The target was a class I SAM-dependent methyltransferase from an Actinomycetes bacterium.

Target sequence, possibly a single domain: MDYSARWRQTFGEVDPARTARELAFLTRVLPLPEFGCVLDVPCGNGRHMHGMAAAGYRVRGVDLDARSVAQAGPGAETGDMRSLDGLAGTFDALINMWASFGFFDASTNRRVLEQFARRLRTRGRLVLDVYDPAFFESRQGTRENRGVRDTKIVRESRLHTVLDYGDGDHDLLEWQLYTPEELIAESAACGLRSLLECAAFDEAIPPRGEHPRMQLVLERADEADSRSSYSDATAETRSRRSGS

Starting binder sequence: MTVIAFLKDPDGNVYAAREEDGDFYFDLIPGQDYDDLVEAQLDSSDENSQNFWVETDDFEIFIHINGEDLTVEEIISIIKKARDGLKEPVEEQR

The predicted pose of the binder on its target:
Amino acid sequence: MDYSARWRQTFGEVDPARTARELAFLTRVLPLPEFGCVLDVPCGNGRHMHGMAAAGYRVRGVDLDARSVAQAGPGAETGDMRSLDGLAGTFDALINMWASFGFFDASTNRRVLEQFARRLRTRGRLVLDVYDPAFFESRQGTRENRGVRDTKIVRESRLHTVLDYGDGDHDLLEWQLYTPEELIAESAACGLRSLLECAAFDEAIPPRGEHPRMQLVLERADEADSRSSYSDATAETRSRRSGS
Amino acid sequence: MTVIAFLKDPDGNVYAAREEDGDFYFDLIPGQDYDDLVEAQLDSSDENSQNFWVETDDFEIFIHINGEDLTVEEIISIIKKARDGLKEPVEEQR
Repeated sequence: MDYSARWRQTFGEVDPARTARELAFLTRVLPLPEFGCVLDVPCGNGRHMHGMAAAGYRVRGVDLDARSVAQAGPGAETGDMRSLDGLAGTFDALINMWASFGFFDASTNRRVLEQFARRLRTRGRLVLDVYDPAFFESRQGTRENRGVRDTKIVRESRLHTVLDYGDGDHDLLEWQLYTPEELIAESAACGLRSLLECAAFDEAIPPRGEHPRMQLVLERADEADSRSSYSDATAETRSRRSGS
Repeated sequence: MTVIAFLKDPDGNVYAAREEDGDFYFDLIPGQDYDDLVEAQLDSSDENSQNFWVETDDFEIFIHINGEDLTVEEIISIIKKARDGLKEPVEEQR
């Protein structure tokens, strides 16, 4: 999905206080030195790349929009999250921010998660910042925002967005929505184990539909860990339980 | 398919929708509380119910649609018609 020029003009500038809050969260869940090499996909104009680089991370970025890549500067390149095999090496972490996951059909979105998993080293982390379906399911309809009529409708687990700019110009955007449980399951099928589910970029706040976005921190599993199924060697035991 | 809608204006006047020839008209309902009406409709919702809000600078509309197999386009059309619906003027009492 490619955002329109009108969308970028209207919504593309993010309040620095929001970026600062997001960066603070990222540095907490990606502690140095273990997670120093980071891939930002899609990187947009590089606001997370620049902030993390200032904090001592080595950050590369990928975005489909060449203009955004030019604004992001060194370390960013044009590319598509559906096909990351051309990137050399692996990363300690990958970040996917600002509801940029879910743009495609369900099978393609799963391939995107597979692409993300393949770019991570063992025990590398994926951070997803995605729409929380519970927020939108209870708040469907039209709201005016920055002079734009924003209509959001949830149908068949997809968020349909119509942005009416008031002069005959409009955008149609659509996302697959995942509950925390669904996204955990989809990620697990790609070898990614969930470490944290939260909201508001705050580890103490669970994703319960009070905030429009939720954050998942996932870890690329060691193959030995993914085969381990028993949970308790000290239990007064009946039989060993296998977890897959 | 049934559509129920309530509107609250900036002065706190509450209106209820009626549909005539595919257009929405909002008739004043004196003595009603908007939040009470919305809550009652939400409490009566079932698995075929879909609830929507229109929030503008001038008014708020709650829209309840009960029906099967509605498309996104049909829902958007209903929301737009309610947004553009005609409101009964508030008249002076005798």

All structures and binding outcomes here were computed, and none should be taken as an experimental measurement.

## Candidate 1

Under L70K+I75A, the predicted interface became much weaker. The binder's Leu70, in a loop, had made a backbone hydrogen bond to target Arg155, while Ile75, in its second helix, had rested against target Ile153 and Arg155. The candidate could not be placed reliably on the target. Alanine may have removed useful nonpolar surface, and lysine may have been unwelcome near an arginine. The starting sequence remained the working design.

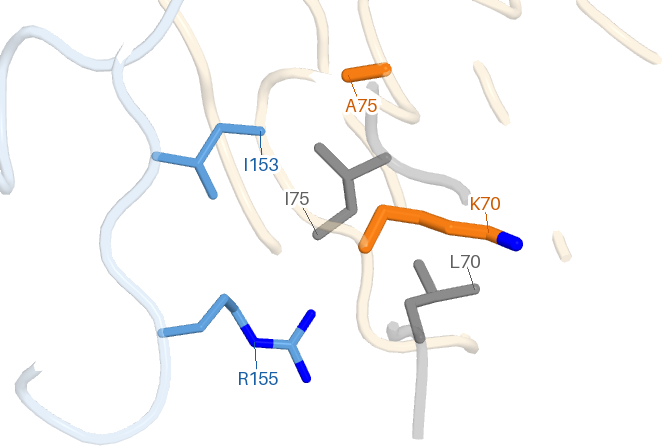
L70K+I75A laid onto the earlier design's pose near target Ile153 and Arg155, with old side chains gray, new ones orange and target residues blue. Throughout, dashed lines are the polar contacts of just the one model drawn; the discussion ignores those that don't recur across predictions.

## Candidate 2

I76T+K80S came back with a predicted affinity gain. In the binder's second helix, Ile76 had packed against target Ile153, whereas the smaller threonine only grazed Ile153 and Val162. Lys80 had lacked a steady contact, and serine brushed target Arg149.

Elsewhere, binder Val72 gained packing against target Ile153, and binder Arg83 and Asp84 formed salt bridges with target Glu144 and Arg149, respectively. Perhaps the smaller side chains let the helix settle more favorably. This became the working design.

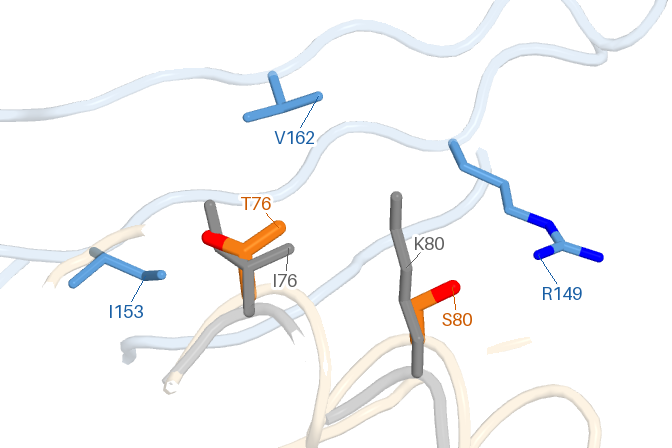
I76T+K80S with target Arg149, Ile153 and Val162.

## Candidate 3

With T56I+L70S in place, the binder was predicted to hold the target far more loosely. Its loop residue Thr56 had lain against target Glu144, but isoleucine leaned on Arg149 instead. Ser70 kept the backbone bond to target Arg155.

Binder Gln50 gained a hydrogen bond to target Arg155, and binder Trp53 packed against target Ser138. However, the salt bridges from binder Arg83 and Asp84 disappeared, and binder Asp57 came near the like-charged target Glu144. Those electrostatic costs may have outweighed the gains, and the pair was dropped.

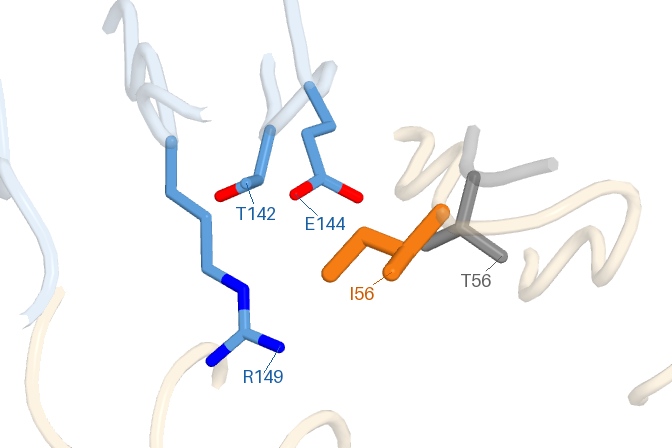
T56I with target Thr142, Glu144 and Arg149.

## Candidate 4

For P10A+R83M, predicted binding improved over the working design. Binder position 10, in a loop, had no steady target contact as proline or alanine. Arg83, in the second helix, had bridged to target Glu144 but also pressed against target Arg149, bringing positive charges together.

Methionine gave up the bridge, removed the like-charge pairing and packed against target Thr142 and Arg149. A flexible, neutral side chain plausibly suited this patch of mixed charge, although Ala10 may also have contributed. Both mutations joined Thr76 and Ser80 in the working design.

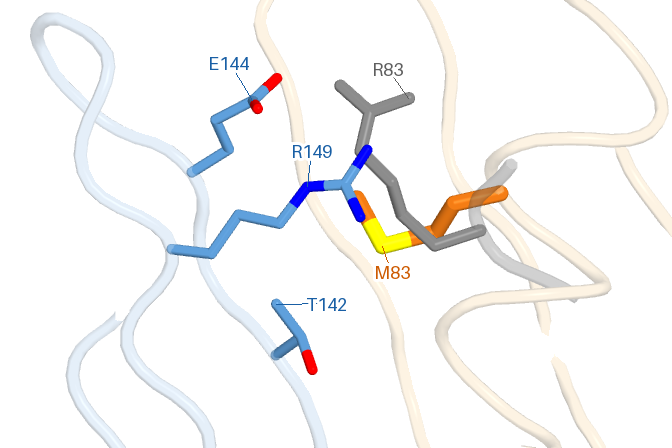
R83M with target Thr142, Glu144 and Arg149.

## Candidate 5

D69E+V72E left the modelled interface much weaker. Binder loop position 69 had no steady target contact before or after. In the second helix, Glu72 packed against target Ile153 and His160, just as valine had. The partners were the same, but a charged group now lay against a hydrophobic isoleucine, where shedding water could be costly. Neither mutation was kept.

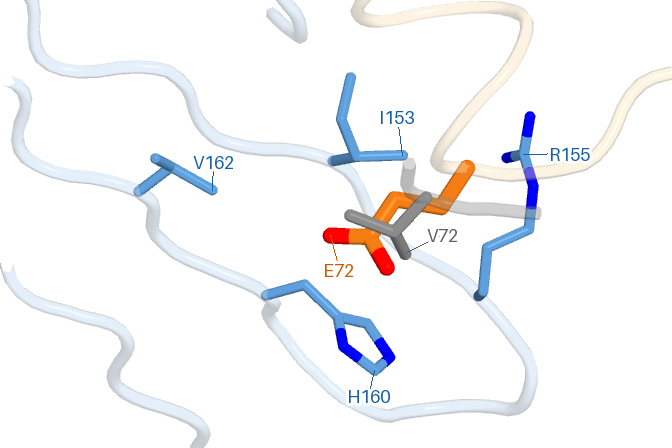
V72E with target Ile153, Arg155, His160 and Val162.

## Candidate 6

The prediction for E55D+I79V was a large loss of affinity. Glu55, on the binder's fourth strand, had made backbone hydrogen bonds with target Thr142 and Glu144, while its side chain packed and formed a salt bridge with target Arg143. The shorter aspartate kept only the backbone bonds.

In the binder's second helix, Ile79 had lightly touched target Gly141, Thr142 and Thr151, and valine reached only Thr142. Both side chains had lost reach, but their shares of the loss could not be separated. The working design stood.

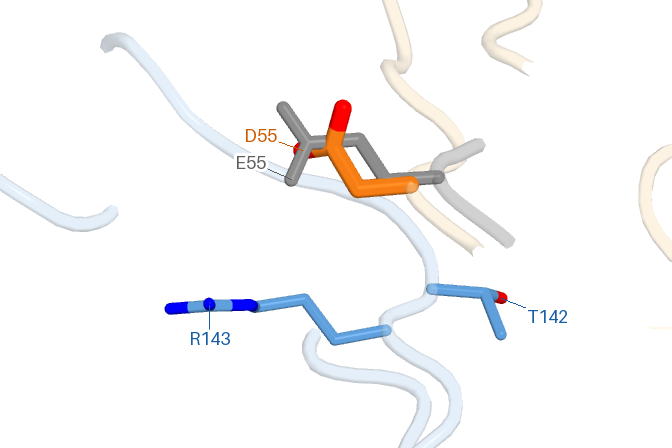
E55D with target Thr142 and Arg143.

## Candidate 7

Once N51L+V54T was introduced, the binder was expected to bind much less tightly. Both positions lay on its fourth strand. Leu51 skimmed target Gln140 as asparagine had, and Thr54 sat more fully against target Thr142 than valine had. These contacts did not explain the loss. Threonine resembles valine in shape, so its added hydroxyl was one possible cost. The candidate was set aside.

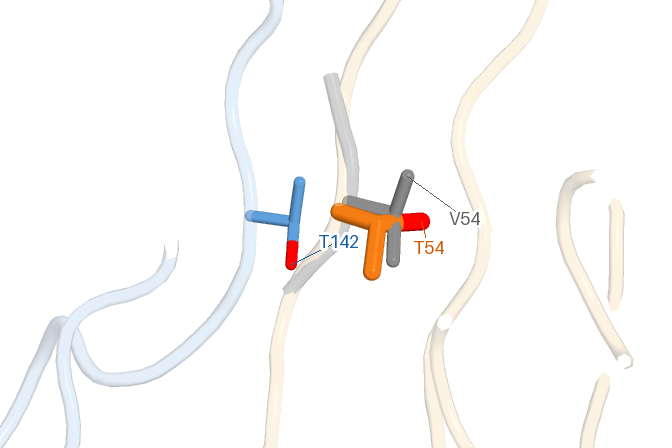
V54T with target Thr142.

## Candidate 8

With D69E+L70W, computed binding deteriorated relative to the working design. The longer Glu69 now approached target Glu156, a potentially repulsive pairing that aspartate had avoided. Trp70 retained the binder loop's backbone bond to target Arg155, but its large ring added no steady contact. Either the charge or the bulk could have been responsible, and neither mutation was carried forward.

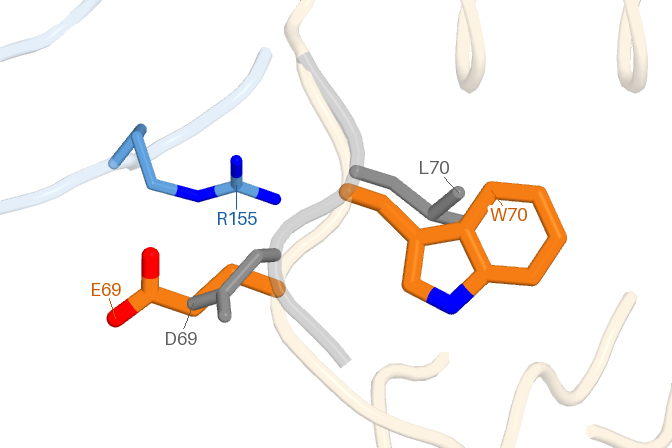
D69E+L70W near target Arg155.

## Candidate 9

Under V54Q+E55D, the interface was predicted to weaken sharply, and no dependable bound arrangement emerged. Binder Val54 had grazed target Thr142, and Glu55 had supplied backbone bonds and the salt bridge to target Arg143. Glutamine is polar and lacks the branching near the backbone that favors strands, so it may have unsettled the pairing while aspartate shortened the neighboring side chain. The working design was unchanged.

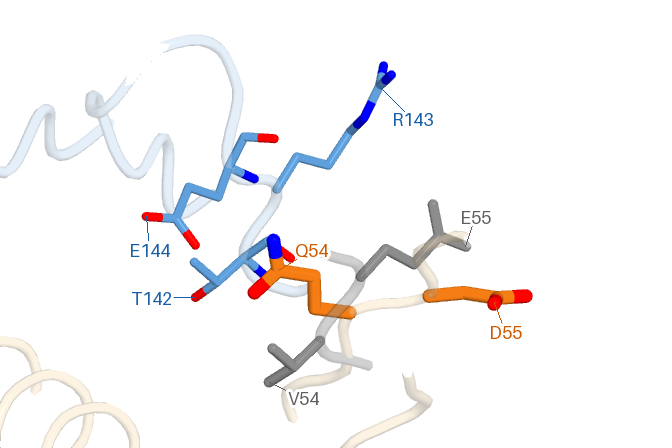
V54Q+E55D with target Thr142, Arg143 and Glu144.

## Candidate 10

F52R+I79M was flagged for a large predicted drop in affinity. On the binder's fourth strand, Phe52 had covered target Gln140, Gly141 and Ile153, while Ile79 in the helix had also brushed Gly141. The candidate had no trustworthy pose from which to read new contacts.

A flat aromatic ring can lie close over a glycine and against an isoleucine, and charged arginine was probably a poor substitute. Methionine could also have disturbed the fit. Both were discarded.

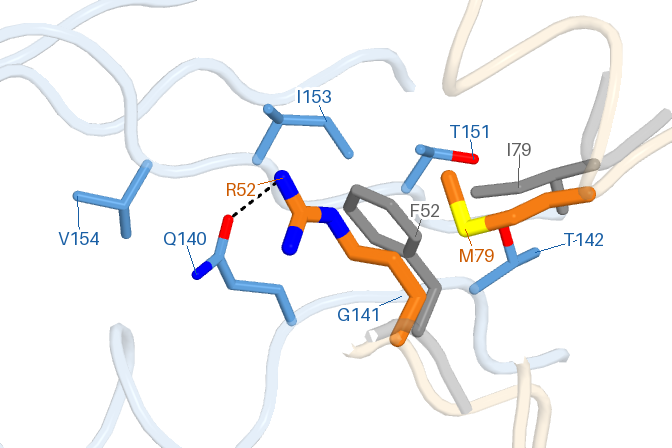
F52R+I79M with target Gln140, Gly141, Thr142, Thr151, Ile153 and Val154.

## Candidate 11

Carrying S80I+M83Y, the binder was predicted to grip the target far more loosely. Its Ile80 touched target Arg149 only lightly, as serine had. Tyr83 stayed against Arg149 and made a hydrogen bond to target Glu144, but lost methionine's packing on Thr142. Binder Val72 also gained contact with target Arg155.

The added bulk may have kept the helix from seating well, although the contacts alone did not account for so large a loss. The working design kept Ser80 and Met83.

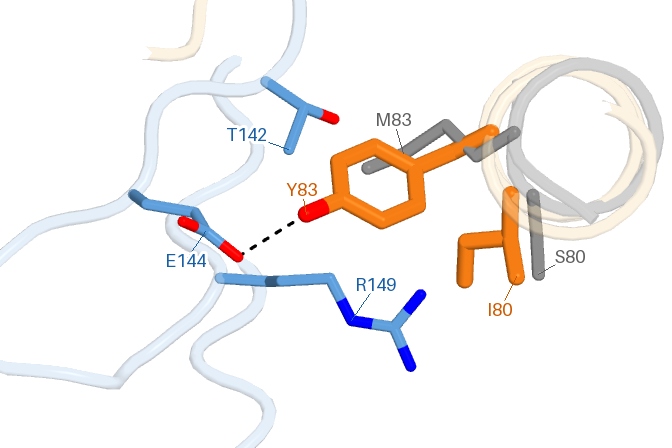
S80I+M83Y with target Thr142, Glu144 and Arg149.

## Candidate 12

For V54L+M83I, predicted binding fell steeply, and the model found no convincing placement. Binder Val54 and Met83 had both touched target Thr142, with Met83 also lying against Arg149. The replacements were still hydrophobic, which pointed to shape: leucine is longer than valine, and isoleucine is branched and less adaptable than methionine. Neither was adopted.

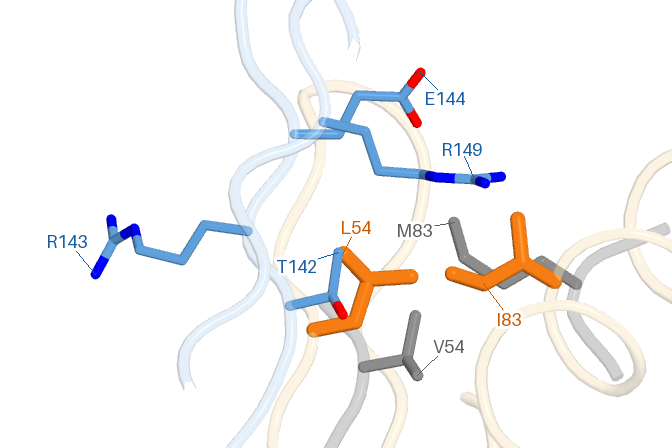
V54L+M83I with target Thr142, Arg143, Glu144 and Arg149.

## Candidate 13

V54L+T76V made the modelled interface much weaker, again without a reliable pose. Binder Val54 had been in light contact with target Thr142, and Thr76 with target Thr151, Ile153 and Val162. Valine at 76 changed little in size, and the starting design had accommodated a nonpolar isoleucine there. Leu54, shared with the previous candidate, was therefore the likelier cause, though it was never tested alone. The pair was dropped.

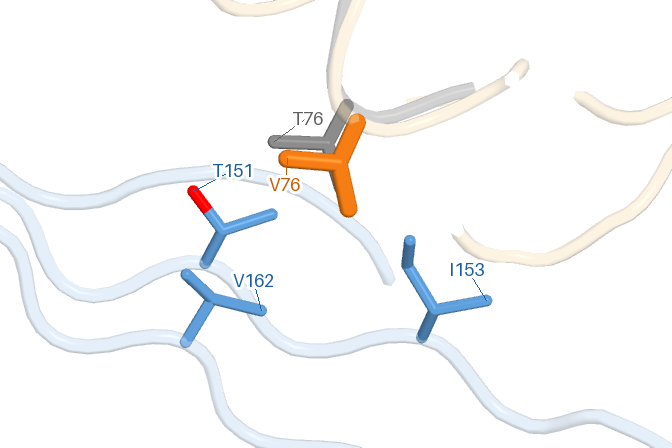
T76V with target Thr151, Ile153 and Val162.

## Candidate 14

L70F+I79E drew a prediction of greatly reduced affinity, with the binder's position left uncertain. Its Leu70 had made the backbone bond to target Arg155, and Ile79 had sat near the uncharged target Gly141, Thr142 and Thr151. None of these could have offset a glutamate's charge, and phenylalanine might have altered the loop. The working design stayed as it was.

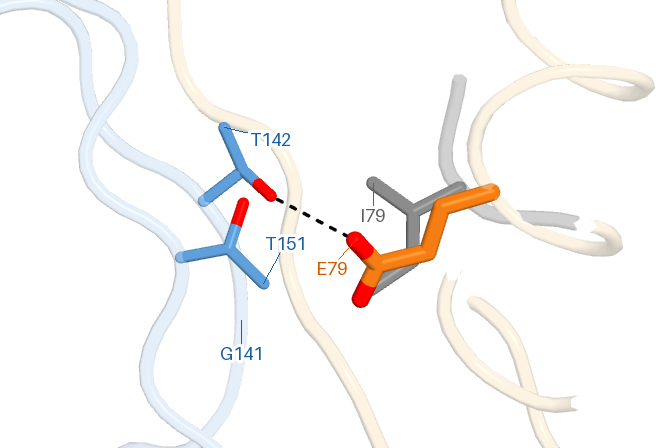
I79E with target Gly141, Thr142 and Thr151.

## Candidate 15

With Q41K+E55D adopted, the binder was expected to bind about as before. Position 41, in its first helix, made no steady target contact either way. Asp55 kept the backbone bonds to target Thr142 and Glu144 and lost its hold on Arg143, but this time formed a salt bridge with target Arg139. Binder Met83 also gained packing against target Glu144.

The replacement bridge may have compensated. Aspartate could evidently be tolerated, which shifted suspicion toward its earlier partners, I79V and V54Q. With no clear gain, the candidate was not kept.

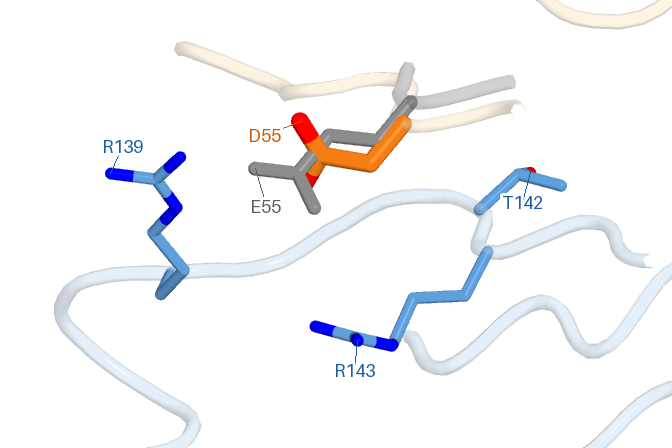
E55D with target Arg139, Thr142 and Arg143.

## Candidate 16

For T56R+L70E, predicted binding declined against the working design. Binder Arg56 kept threonine's packing on target Glu144 and added a salt bridge to it, but also came close to the positive target Arg149. Glu70 preserved the backbone bond to target Arg155 without forming a salt bridge, and binder Met83 gained contact with target Glu144.

As with arginine at 83, attraction to one target residue came with likely repulsion from another, though losing Leu70 could also have mattered. Both mutations were left behind.

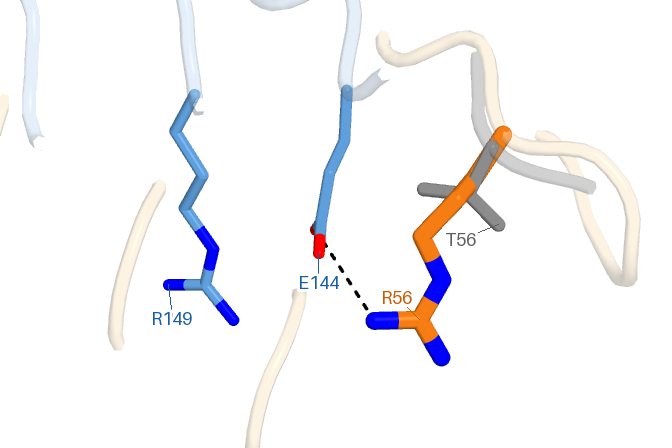
T56R with target Glu144 and Arg149.

## Candidate 17

Under V14T+Y34F, the predicted interface was neither clearly stronger nor weaker. These binder positions, in the second strand and first helix, had no steady target contact before or after, consistent with the small effect. A salt bridge appeared between binder Glu60 and target Arg139 without an evident benefit, and the working design was retained.

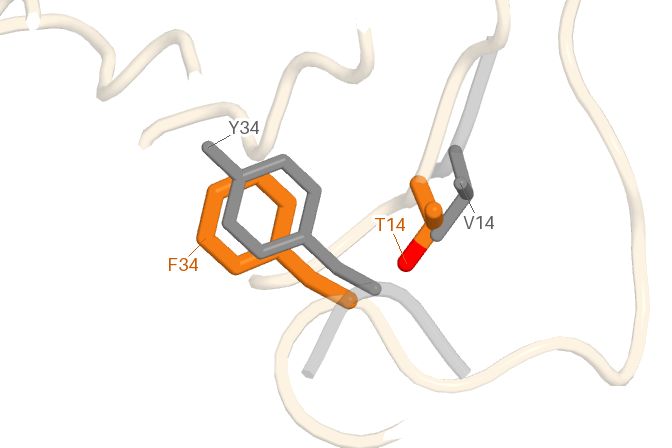
V14T+Y34F, with no target residue close enough to be drawn.

## What the predictions favored

The best design was candidate 4, carrying P10A+I76T+K80S+R83M. It was predicted to bind far better than the starting design, with a confidently modelled interface.

Final binder sequence: MTVIAFLKDADGNVYAAREEDGDFYFDLIPGQDYDDLVEAQLDSSDENSQNFWVETDDFEIFIHINGEDLTVEEITSIISKAMDGLKEPVEEQR

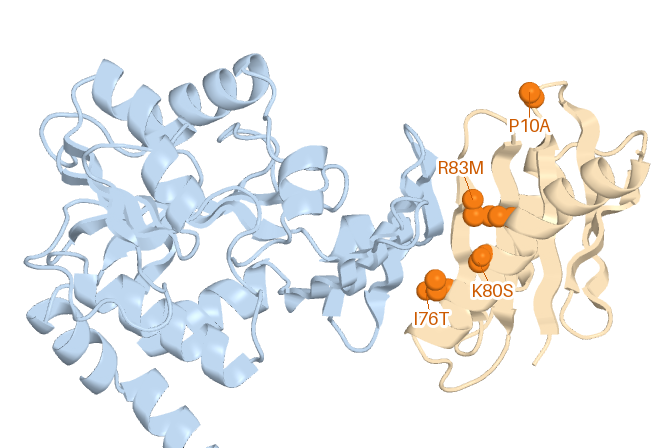
The whole final complex, with the target pale blue, the binder pale orange and side chains that differ from the start shown as orange spheres.

The predictions favored a binder strand paired with the target's backbone, through Trp53 to target Gln140 and Thr142, and Glu55 to target Thr142 and Glu144. An acidic side chain at 55 could also reach a target arginine. Nonpolar residues covered target Ile153: the binder's aromatic Phe52 and aliphatic Val72 and Ile75. Binder Leu70 added a backbone bond to target Arg155.

Along the helix, the preferred combination was small Thr76 and Ser80, flexible neutral Met83 against target Thr142 and Arg149, and acidic Asp84 bridging to Arg149. In the binder's loop, neutral Thr56 rested on target Glu144.

The predictions argued for caution with charges on the nonpolar patch, added bulk at binder positions 80 and 83, and positive side chains near target Arg149, where binder Lys87 still sat. Every candidate that replaced Val54, Leu70 or Ile79 was predicted to bind worse, despite their modest side-chain contacts. Since mutations always came in pairs, these preferences remained inferences, but they favored keeping those residues and the strand pairing while easing like-charge contacts around target Arg149.